Scientist: The target is the bacterial large ribosomal subunit protein bL17: MRHKVKRKKLNMQRDHRKALLRNLATSIILFENVKTTSAKAKQVRPIVERLITKAKTKDTVTAIRQIERVVFDDKAGKKLIEVLKDRYKDRPGGYTRIIKLGHRAGDAAEMVQIQLV

The starting antibody Fv, numbered sequentially along each chain, is: VH: DVQLQESGPSLVKPSQTLSLTCSVTGDLLGGLFMSWIRKFPGNRLEYMGYVEVFGGAGYNPSLKSRISITRDTSKNQYYLDLNSVTTEDTATYYCANGRIEYWGQGTLVTVSA VL: DIVLTQSPATLSVTPGNSVSLSCRASQSVKTFVHWYQQKSHESPRLLIKYNSFRMSGIPSRFSGSGSGTDFTLSINSVETEDFGMYFCQQSHDEPSTFGGGTKLEIK

Folding the sequences together gives this model.
């Protein structure tokens, strides 16, 4: 039975924003250095930090399950488990750094580079 | 939620370029990373390569000199070009998302004189 | 490239019986093995990811086990809808590779 979906416009906007942040987090894990707006970097930073914390602190099965819910590419999940867990095993937190790059022409959005440390 | 559809020619002559398009509709949440996979007669699957969120691509070394995978974000389309085809390139071609979870229906491409 | 060897090539089974499908890797792929089902004229369907994570909507009669180089897909009490091809895939080393498949057919 199909019925009209209420509030589909609002849900689509929220879903698109969540997807944007998940794609950005996936890219930061893969490339370790991504240029974006300051607003997006601040929103994505806790997502990236939590992914690394999950890889470090959970058993492998649990870590993979939780990482899978966020990342959009298998290579990012593998990198978290196989590389980043060990890289940050002795670091209690603060796995990302944001570097200011100035303002974008047009809308004057503040641009930054978000990196894995 | 995500629908992937391959399109392109079903018949290509040897030495020509095979060009396919993957069109994405529905939920675009997982569609920025896209892989191409082909299935040969006899049920052998081969991962061909991918295009990633910034437009860069990675290729199977066996195809590296002949393959190009690209995207057009404005059209939600992803492209496979395979140059200098031979009869050994006859296969069903699939696009799939970056987690290889959603697959298109596949398109059979025959390479013959 | 990592070679995945699936055996047997064909497995005949009476519905209601249980089966195990083997996937052996030429070198360790740890837990980065995934299982797909492909029925005639259909696209592959992801069943199990990372060896043991059954995807949403996949019946509980499907399970994965193993690690390193030896992996098994188990199907308890096979149903008529389960007949078709089964492939394993490794994502540990690039390029990702697939096994040659096991055909599950009615006995």
């Amino acid at each position: 039975m199909r019925h009209k979906v209420k509030r589909k416009k609002l849900n689509m906007q929220r879903d698109h924003r969540k997807a944007l942040l998940r794609n950005l987090a996936t890219s930061i894990i893969l490339f370790e250095n991504v240029k974006t707006t300051s607003a997006k970097a601040k929103q994505v930073r806790p997502i990236v930090e939590r992914l690394i914390t999950k890889a470090k602190t959970k058993d492998t099965v649990t870590a993979i399950r939780q990482i899978e819910r966020v990342v959009f590419d298998d290579k990012a999940g593998k990198k978290l488990i196989e590389v980043l867990k060990d890289r940050y095993k002795d670091r209690p937190g603060g796995y990302t750094r944001i570097i200011k790059l100035g303002h974008r022409a047009g809308d004057a959005a503040e641009m930054v580079q978000i990196q894995l440390v | 939620d995500v629908q992937l559809q391959e399109s392109g020619p079903s018949l290509v002559k040897p030495s020509q370029t095979l060009s396919l398009t993957c069109s994405v509709t529905g939920d675009l949440l997982g569609g920025l990373f896209m892989s191409w996979i082909r299935k040969f007669p006899g049920n052998r699957l081969e991962y061909m390569g991918y295009v990633e969120v910034f437009g860069g691509a990675g290729y199977n070394p066996s195809l590296k000199s002949r393959i190009s995978i690209t995207r057009d974000t404005s059209k939600n389309q992803y492209y496979l070009d395979l140059n200098s085809v031979t009869t050994e390139d006859t296969a069903t071609y699939y696009c799939a998302n970056g987690r290889i979870e959603y697959w298109g229906q596949g398109t059979l491409v025959t390479v013959s004189a | 490239d990592i070679v995945l060897t699936q055996s047997p090539a064909t497995l005949s089974v009476t519905p209601g019986n249980s089966v195990s499908l083997s996937c052996r890797a030429s070198q360790s792929v740890k837990t980065f093995v995934h299982w797909y089902q492909q029925k005639s004229h259909e696209s592959p369907r992801l069943l199990i990811k990372y060896n043991s994570f059954r995807m949403s909507g996949i019946p509980s009669r499907f399970s994965g086990s193993g690690s390193g180089t030896d992996f098994t897909l188990s199907i308890n009490s096979v149903e008529t809808e389960d007949f078709g091809m089964y492939f394993c895939q490794q994502s540990h080393d690039e390029p990702s590779t697939f096994g040659g498949g096991t055909k599950l057919e009615i006995k």

The structures are computer models, and every effect on binding is an estimate that no experiment has checked.

What does VH R99->S do in CDR-H3?

Colleague: Predicted binding is far weaker. Despite lying near the target's like-charged R22, the arginine forms a salt bridge with target E68, hydrogen-bonds to the backbone of E68 and V71, and rests against F72. Serine probably lacks the reach and charge for this, and the mutant has no reliable docking arrangement.

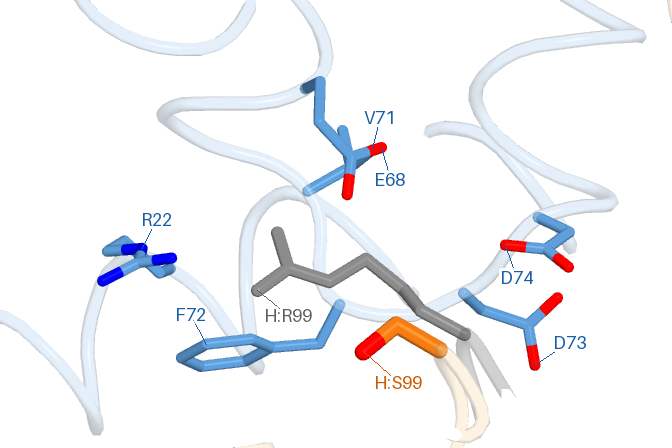
VH R99->S beside target R22, E68 and V71 to D74, with the old side chain gray, the new one orange and target residues blue. Only one of the repeated predictions is pictured each time, with dashes for its possible hydrogen bonds; the description keeps to bonds found in a majority of the models.

Scientist: How about VH F54->R, in CDR-H2?

Colleague: Predicted affinity is about the same. Phenylalanine lies against target S27 and V34, whereas arginine only grazes F31 and V34, so that aromatic packing seems dispensable here. The starting design remains the baseline.

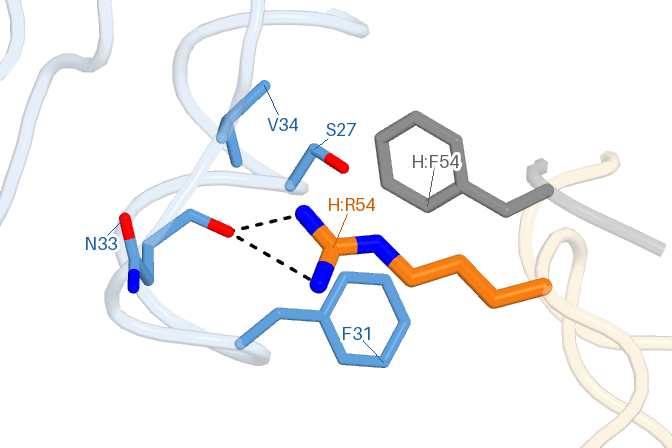
VH F54->R with target S27, F31, N33 and V34.

Scientist: And the combination VH E52->D/F54->R?

Colleague: It comes out ahead in the prediction and becomes the baseline. VH D52 meets target F31 as the glutamate did, while VH R54 now sits against F31 and hydrogen-bonds to the backbone of N33. VH V53 gains contact with target S27, and VL K49 a salt bridge to E68, though VL K30 loses its packing against E82. Since arginine alone made little difference, the shorter acid may help it settle.

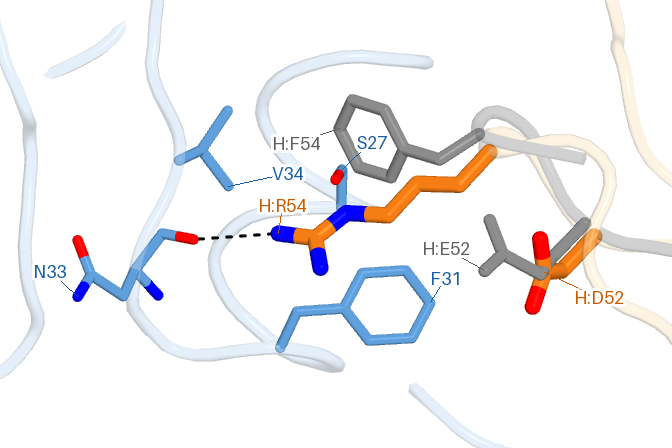
VH E52->D/F54->R with target S27, F31, N33 and V34.

Scientist: What happens with VH R99->P/VL S91->D?

Colleague: That mutant is far inferior by the score, with no dependable placement on the target. Proline removes the arginine's bonds to target E68 and V71 and constrains CDR-H3. VL S91, in CDR-L3, only brushed target K78. The earlier serine mutant suggests that losing the arginine could be enough, leaving the aspartate's effect unknown.

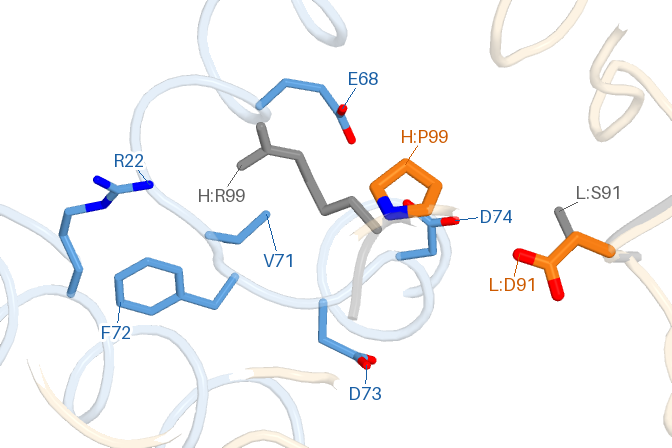
VH R99->P/VL S91->D laid onto the baseline's pose, with target R22, E68 and V71 to D74.

Scientist: How does VL K49->Y/H92->Y fare?

Colleague: Predicted affinity is much lower, and the complex cannot be modeled with confidence. VL K49, a framework residue, forms salt bridges with target E68 and D74, which neutral tyrosine cannot do. VL H92 lies against target K78 and bonds to it through its backbone. The lost charge is a plausible cause, but either mutation could contribute.

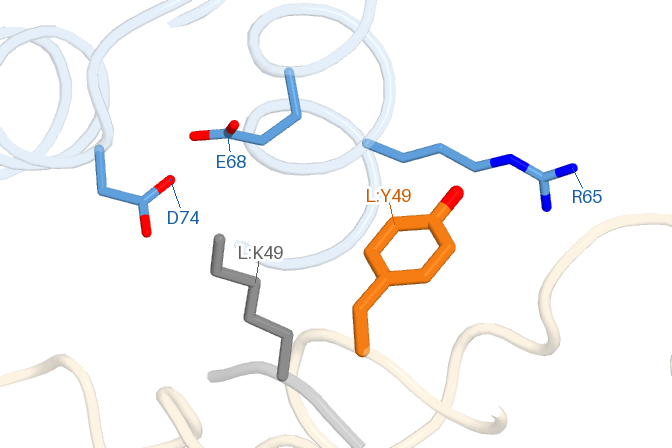
VL K49->Y with target R65, E68 and D74.

Scientist: What about VH G98->R/VL Y50->V?

Colleague: It falls far behind in the prediction. VH G98, in CDR-H3, skims target F72, D73 and D74, where arginine may not fit despite the nearby acids. VL Y50, in CDR-L2, contacts target I64 and hydrogen-bonds to E68, a bond valine's side chain cannot make. No credible pose emerges to separate these explanations.

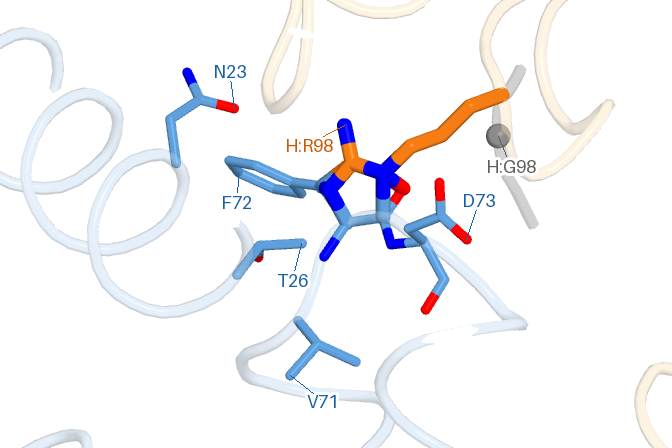
VH G98->R with target N23, T26, V71, F72 and D73.

Scientist: Suppose we take VH R54->D/R99->N?

Colleague: Predicted binding is much weaker, and the docking is uncertain. The mutant gives up the arginine that reaches target F31 and N33 along with the one that reaches E68 and V71. Both replacements are shorter and neither is positive, so they probably cannot maintain those contacts.

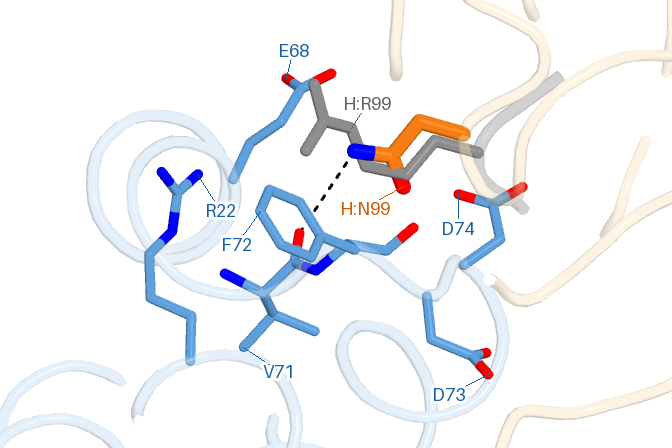
VH R99->N with target R22, E68 and V71 to D74.

Scientist: Where does VH R54->W/VL Y50->K land?

Colleague: Far behind the baseline in the prediction, without a trustworthy pose. Tryptophan may be too bulky to reproduce the arginine's fit at target F31 and N33. Lysine could in principle pair with target E68, but it lacks the ring that tyrosine sets against I64. Neither mutation can be singled out.

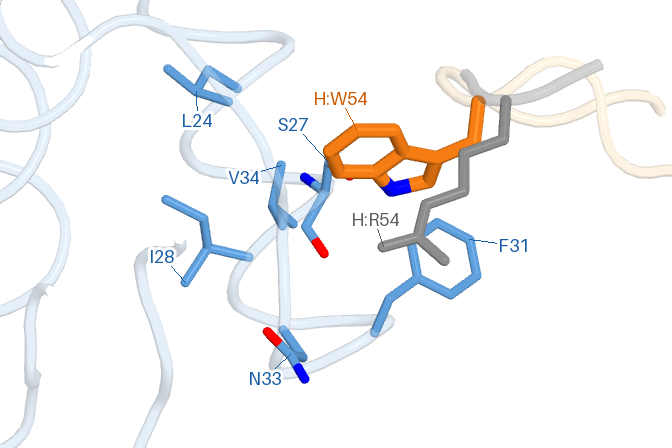
VH R54->W/VL Y50->K laid onto the baseline's pose, with target L24, S27, I28, F31, N33 and V34.

Scientist: And VH R54->I by itself?

Colleague: Predicted affinity drops sharply, and no convincing complex forms in the model. Isoleucine's side chain cannot hydrogen-bond to the backbone of target N33. Phenylalanine could not either, yet was tolerated in the starting design, so shape may matter too: a short, branched side chain might fit poorly beside target F31.

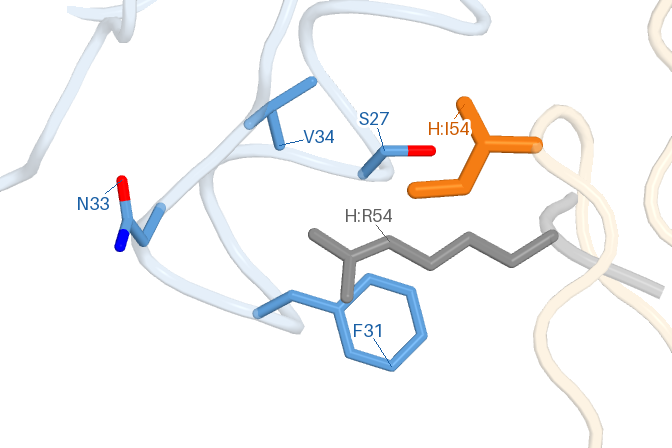
VH R54->I with target S27, F31, N33 and V34.

Scientist: What does VH F33->I do in CDR-H1?

Colleague: It is superior by the score and becomes the baseline. Phenylalanine touches target T26, L30, F72 and D73, while isoleucine keeps steady contact only with F72, in a target loop. VH D52 also eases away from target F31, and VH R99 loses its D73 contact and its bond to the E68 backbone. These losses do not explain the gain, though a smaller side chain might relieve crowding.

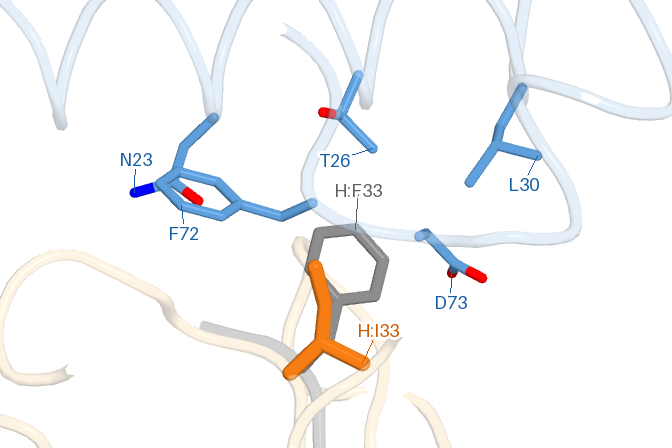
VH F33->I with target N23, T26, L30, F72 and D73.

Scientist: How about VL F53->M/S96->Y?

Colleague: Predicted binding is stronger, so both mutations carry forward into the baseline. In CDR-L2, phenylalanine was touching only target R65, while flexible methionine lies along V61, I64 and R65 on the helix. In CDR-L3, serine had no consistent contact, but tyrosine reaches target D74 and hydrogen-bonds to it.

VL K49 and Y50 give up their bonds to target D74, and VL H92 its packing on K78. Meanwhile the VL S91 backbone bonds to target K78, and VH R99 regains D73. Either mutation, or both, could account for the gain.

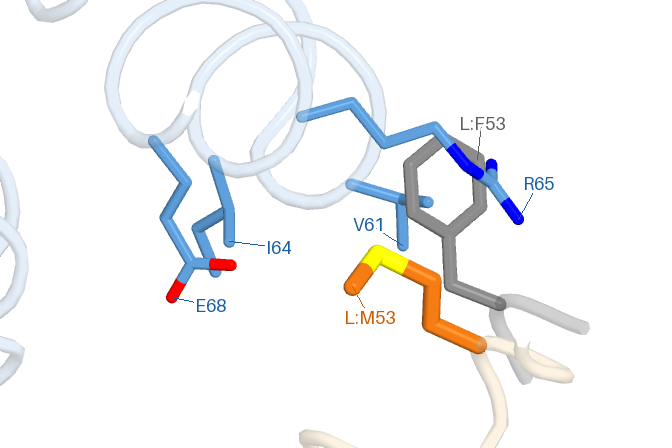
VL F53->M with target V61, I64, R65 and E68.

Scientist: What is the effect of VH D52->N?

Colleague: Predicted affinity is far lower. Asparagine actually sits more closely against target F31 than aspartate does, but VH L32 and V53 lose target N23, and VH I33 loses F72, which VH R99 picks up. Both acids are tolerated here, so the negative charge may help organize CDR-H2, perhaps by positioning VH R54.

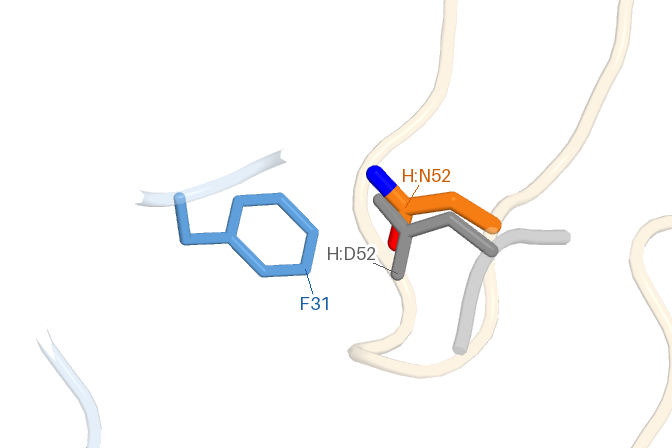
VH D52->N with target F31.

Scientist: And VH G30->E/G31->F, in CDR-H1?

Colleague: The mutant comes out far behind in the prediction. The VH G30 backbone hydrogen-bonds to target N23, and VH G31 lightly touches N23 and F72. Neither replacement makes a lasting contact, while VH I33 loses target F72 and VH V53 loses N23 and S27. Glycines may permit a loop shape that larger residues disturb.

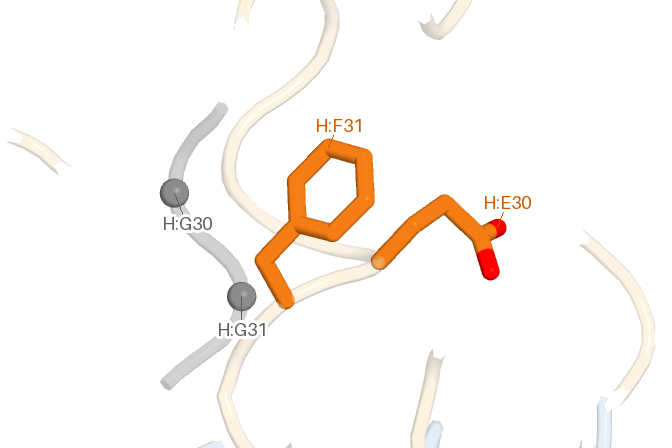
VH G30->E/G31->F with the baseline binder laid onto the new pose, where no target residue is close enough to draw.

Scientist: What about VH V53->L/VL E94->D?

Colleague: By the score, it is greatly inferior. Valine nestles against target N23, S27 and F31, whereas leucine shifts to T26 and F31. VH G30 and L32 also lose target N23, and VH I33 loses F72. In CDR-L3, aspartate forms a salt bridge with target K75, which glutamate hardly reached. The longer leucine may displace the neighboring loop, but its effect is not isolated.

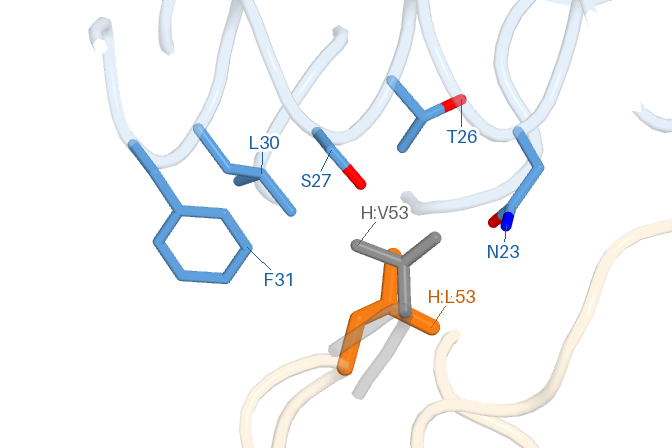
VH V53->L with target N23, T26, S27, L30 and F31.

Scientist: How does VH G31->F/VL K30->R compare?

Colleague: Predicted binding is much weaker. In CDR-L1, arginine preserves lysine's salt bridge with target E82 and adds packing. Phenylalanine again finds no stable partner. Although VH L29 and L32 pick up target A19 and T26, VH I33 again loses F72 and VH V53 loses N23 and S27. That repeated pattern casts suspicion on the shared VH G31->F, without proving it responsible.

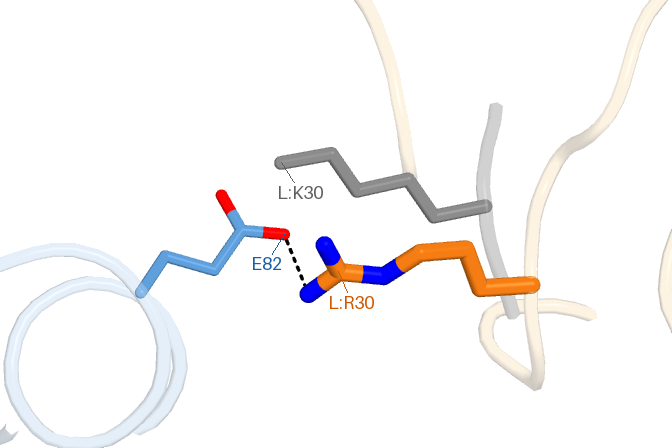
VL K30->R with target E82.

Scientist: What happens with VH L28->Y/L32->R?

Colleague: Predicted affinity falls steeply. VH position 28 stays clear of the target with either residue. VH L32 rests on target N23, but arginine does not, and VH G30 and V53 lose N23 as well, while VH I33 loses F72. CDR-H1 may be shifting away from the helix, through either mutation.

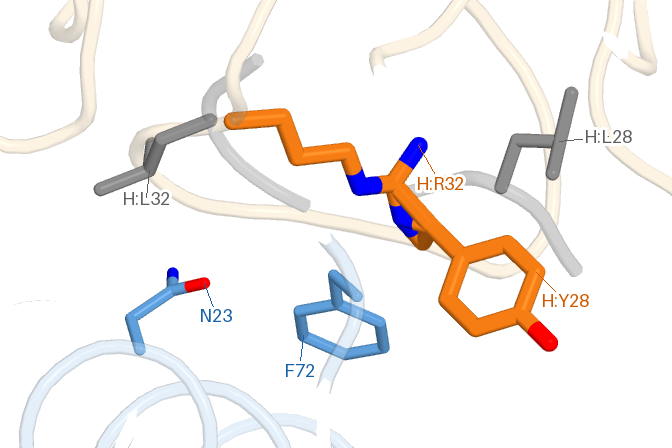
VH L28->Y/L32->R with target N23 and F72.

Scientist: And VH I33->L/VL E94->D?

Colleague: It ends up far behind in the prediction. Isoleucine contacts target F72 and D73, while leucine contacts D73 and K75. VH V53 loses target N23, and VH R99 loses D73. The aspartate again forms a salt bridge with target K75, again in a poorer mutant. Losing the F72 contact may matter, since both phenylalanine and isoleucine made it, but the aspartate could also be costly.

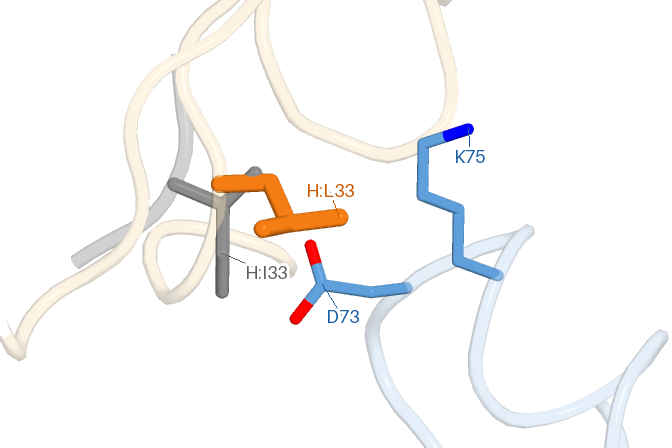
VH I33->L with target D73 and K75, the baseline binder laid onto the new pose.

Scientist: What does VH R54->G/VL S52->A give?

Colleague: Far weaker predicted binding, with no well-defined pose. In this baseline, VH R54 hydrogen-bonds to target S27 and the N33 backbone while lying against F31, and glycine has no side chain to offer. VL S52 has no regular target contact, making the lost arginine the likelier cause.

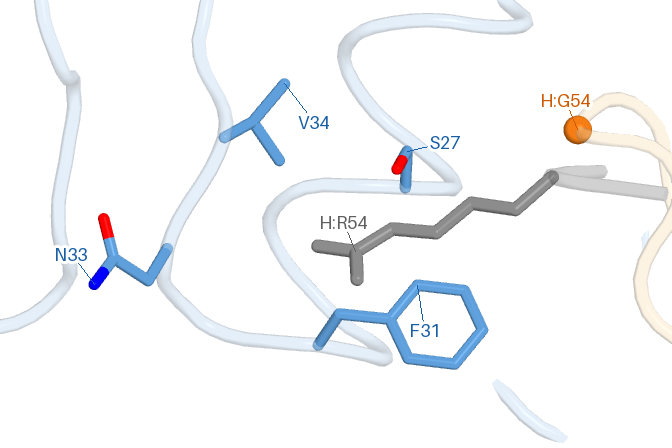
VH R54->G/VL S52->A laid onto the baseline's pose, with target S27, F31, N33 and V34.

Scientist: Which design is best overall?

Colleague: The baseline carrying VH F33->I/E52->D/F54->R and VL F53->M/S96->Y. It comes out far ahead of the start in the prediction, with moderate confidence in its modeled interface.

Its sequence is: VH: DVQLQESGPSLVKPSQTLSLTCSVTGDLLGGLIMSWIRKFPGNRLEYMGYVDVRGGAGYNPSLKSRISITRDTSKNQYYLDLNSVTTEDTATYYCANGRIEYWGQGTLVTVSA VL: DIVLTQSPATLSVTPGNSVSLSCRASQSVKTFVHWYQQKSHESPRLLIKYNSMRMSGIPSRFSGSGSGTDFTLSINSVETEDFGMYFCQQSHDEPYTFGGGTKLEIK

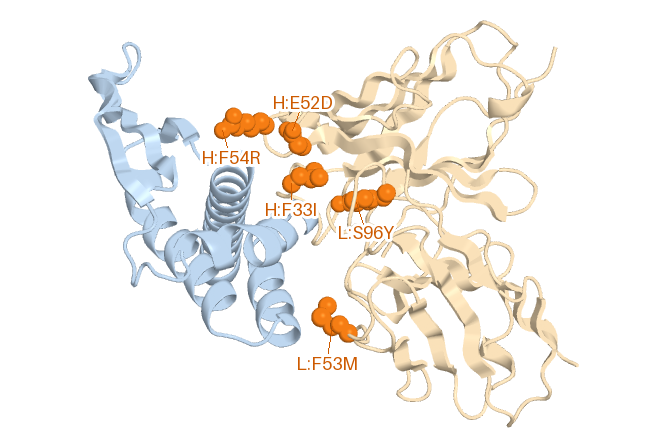
The whole final complex, with the target pale blue, the binder pale orange and side chains that differ from the start as orange spheres.

Scientist: So what does this target want from a binder?

Colleague: The predictions favor long, positive side chains around the target's acidic E68, D73 and D74, supplied by VH R99 and VL K49. Tyrosines at VL 50 and 96 hydrogen-bond to target E68 and D74, and VL M53 covers the V61, I64 and R65 helix face. VL K30 pairs with target E82, while VL F32 and the CDR-L3 backbone hold K78.

Toward target S27, F31 and N33, they favor arginine at VH 54 together with aspartate at VH 52. Compact, branched VH V53 and I33 suit the target's N23 helix and F72 loop, alongside VH G30, G31 and L32.

They argue against replacing either VH arginine, neutralizing VH D52 or adding bulk at the CDR-H1 glycines, though some of that evidence comes from paired mutations. Above all, avoid judging a mutation by one new contact: several mutants add a salt bridge or closer packing, yet lose contacts with target N23 and F72 and have much lower predicted affinity.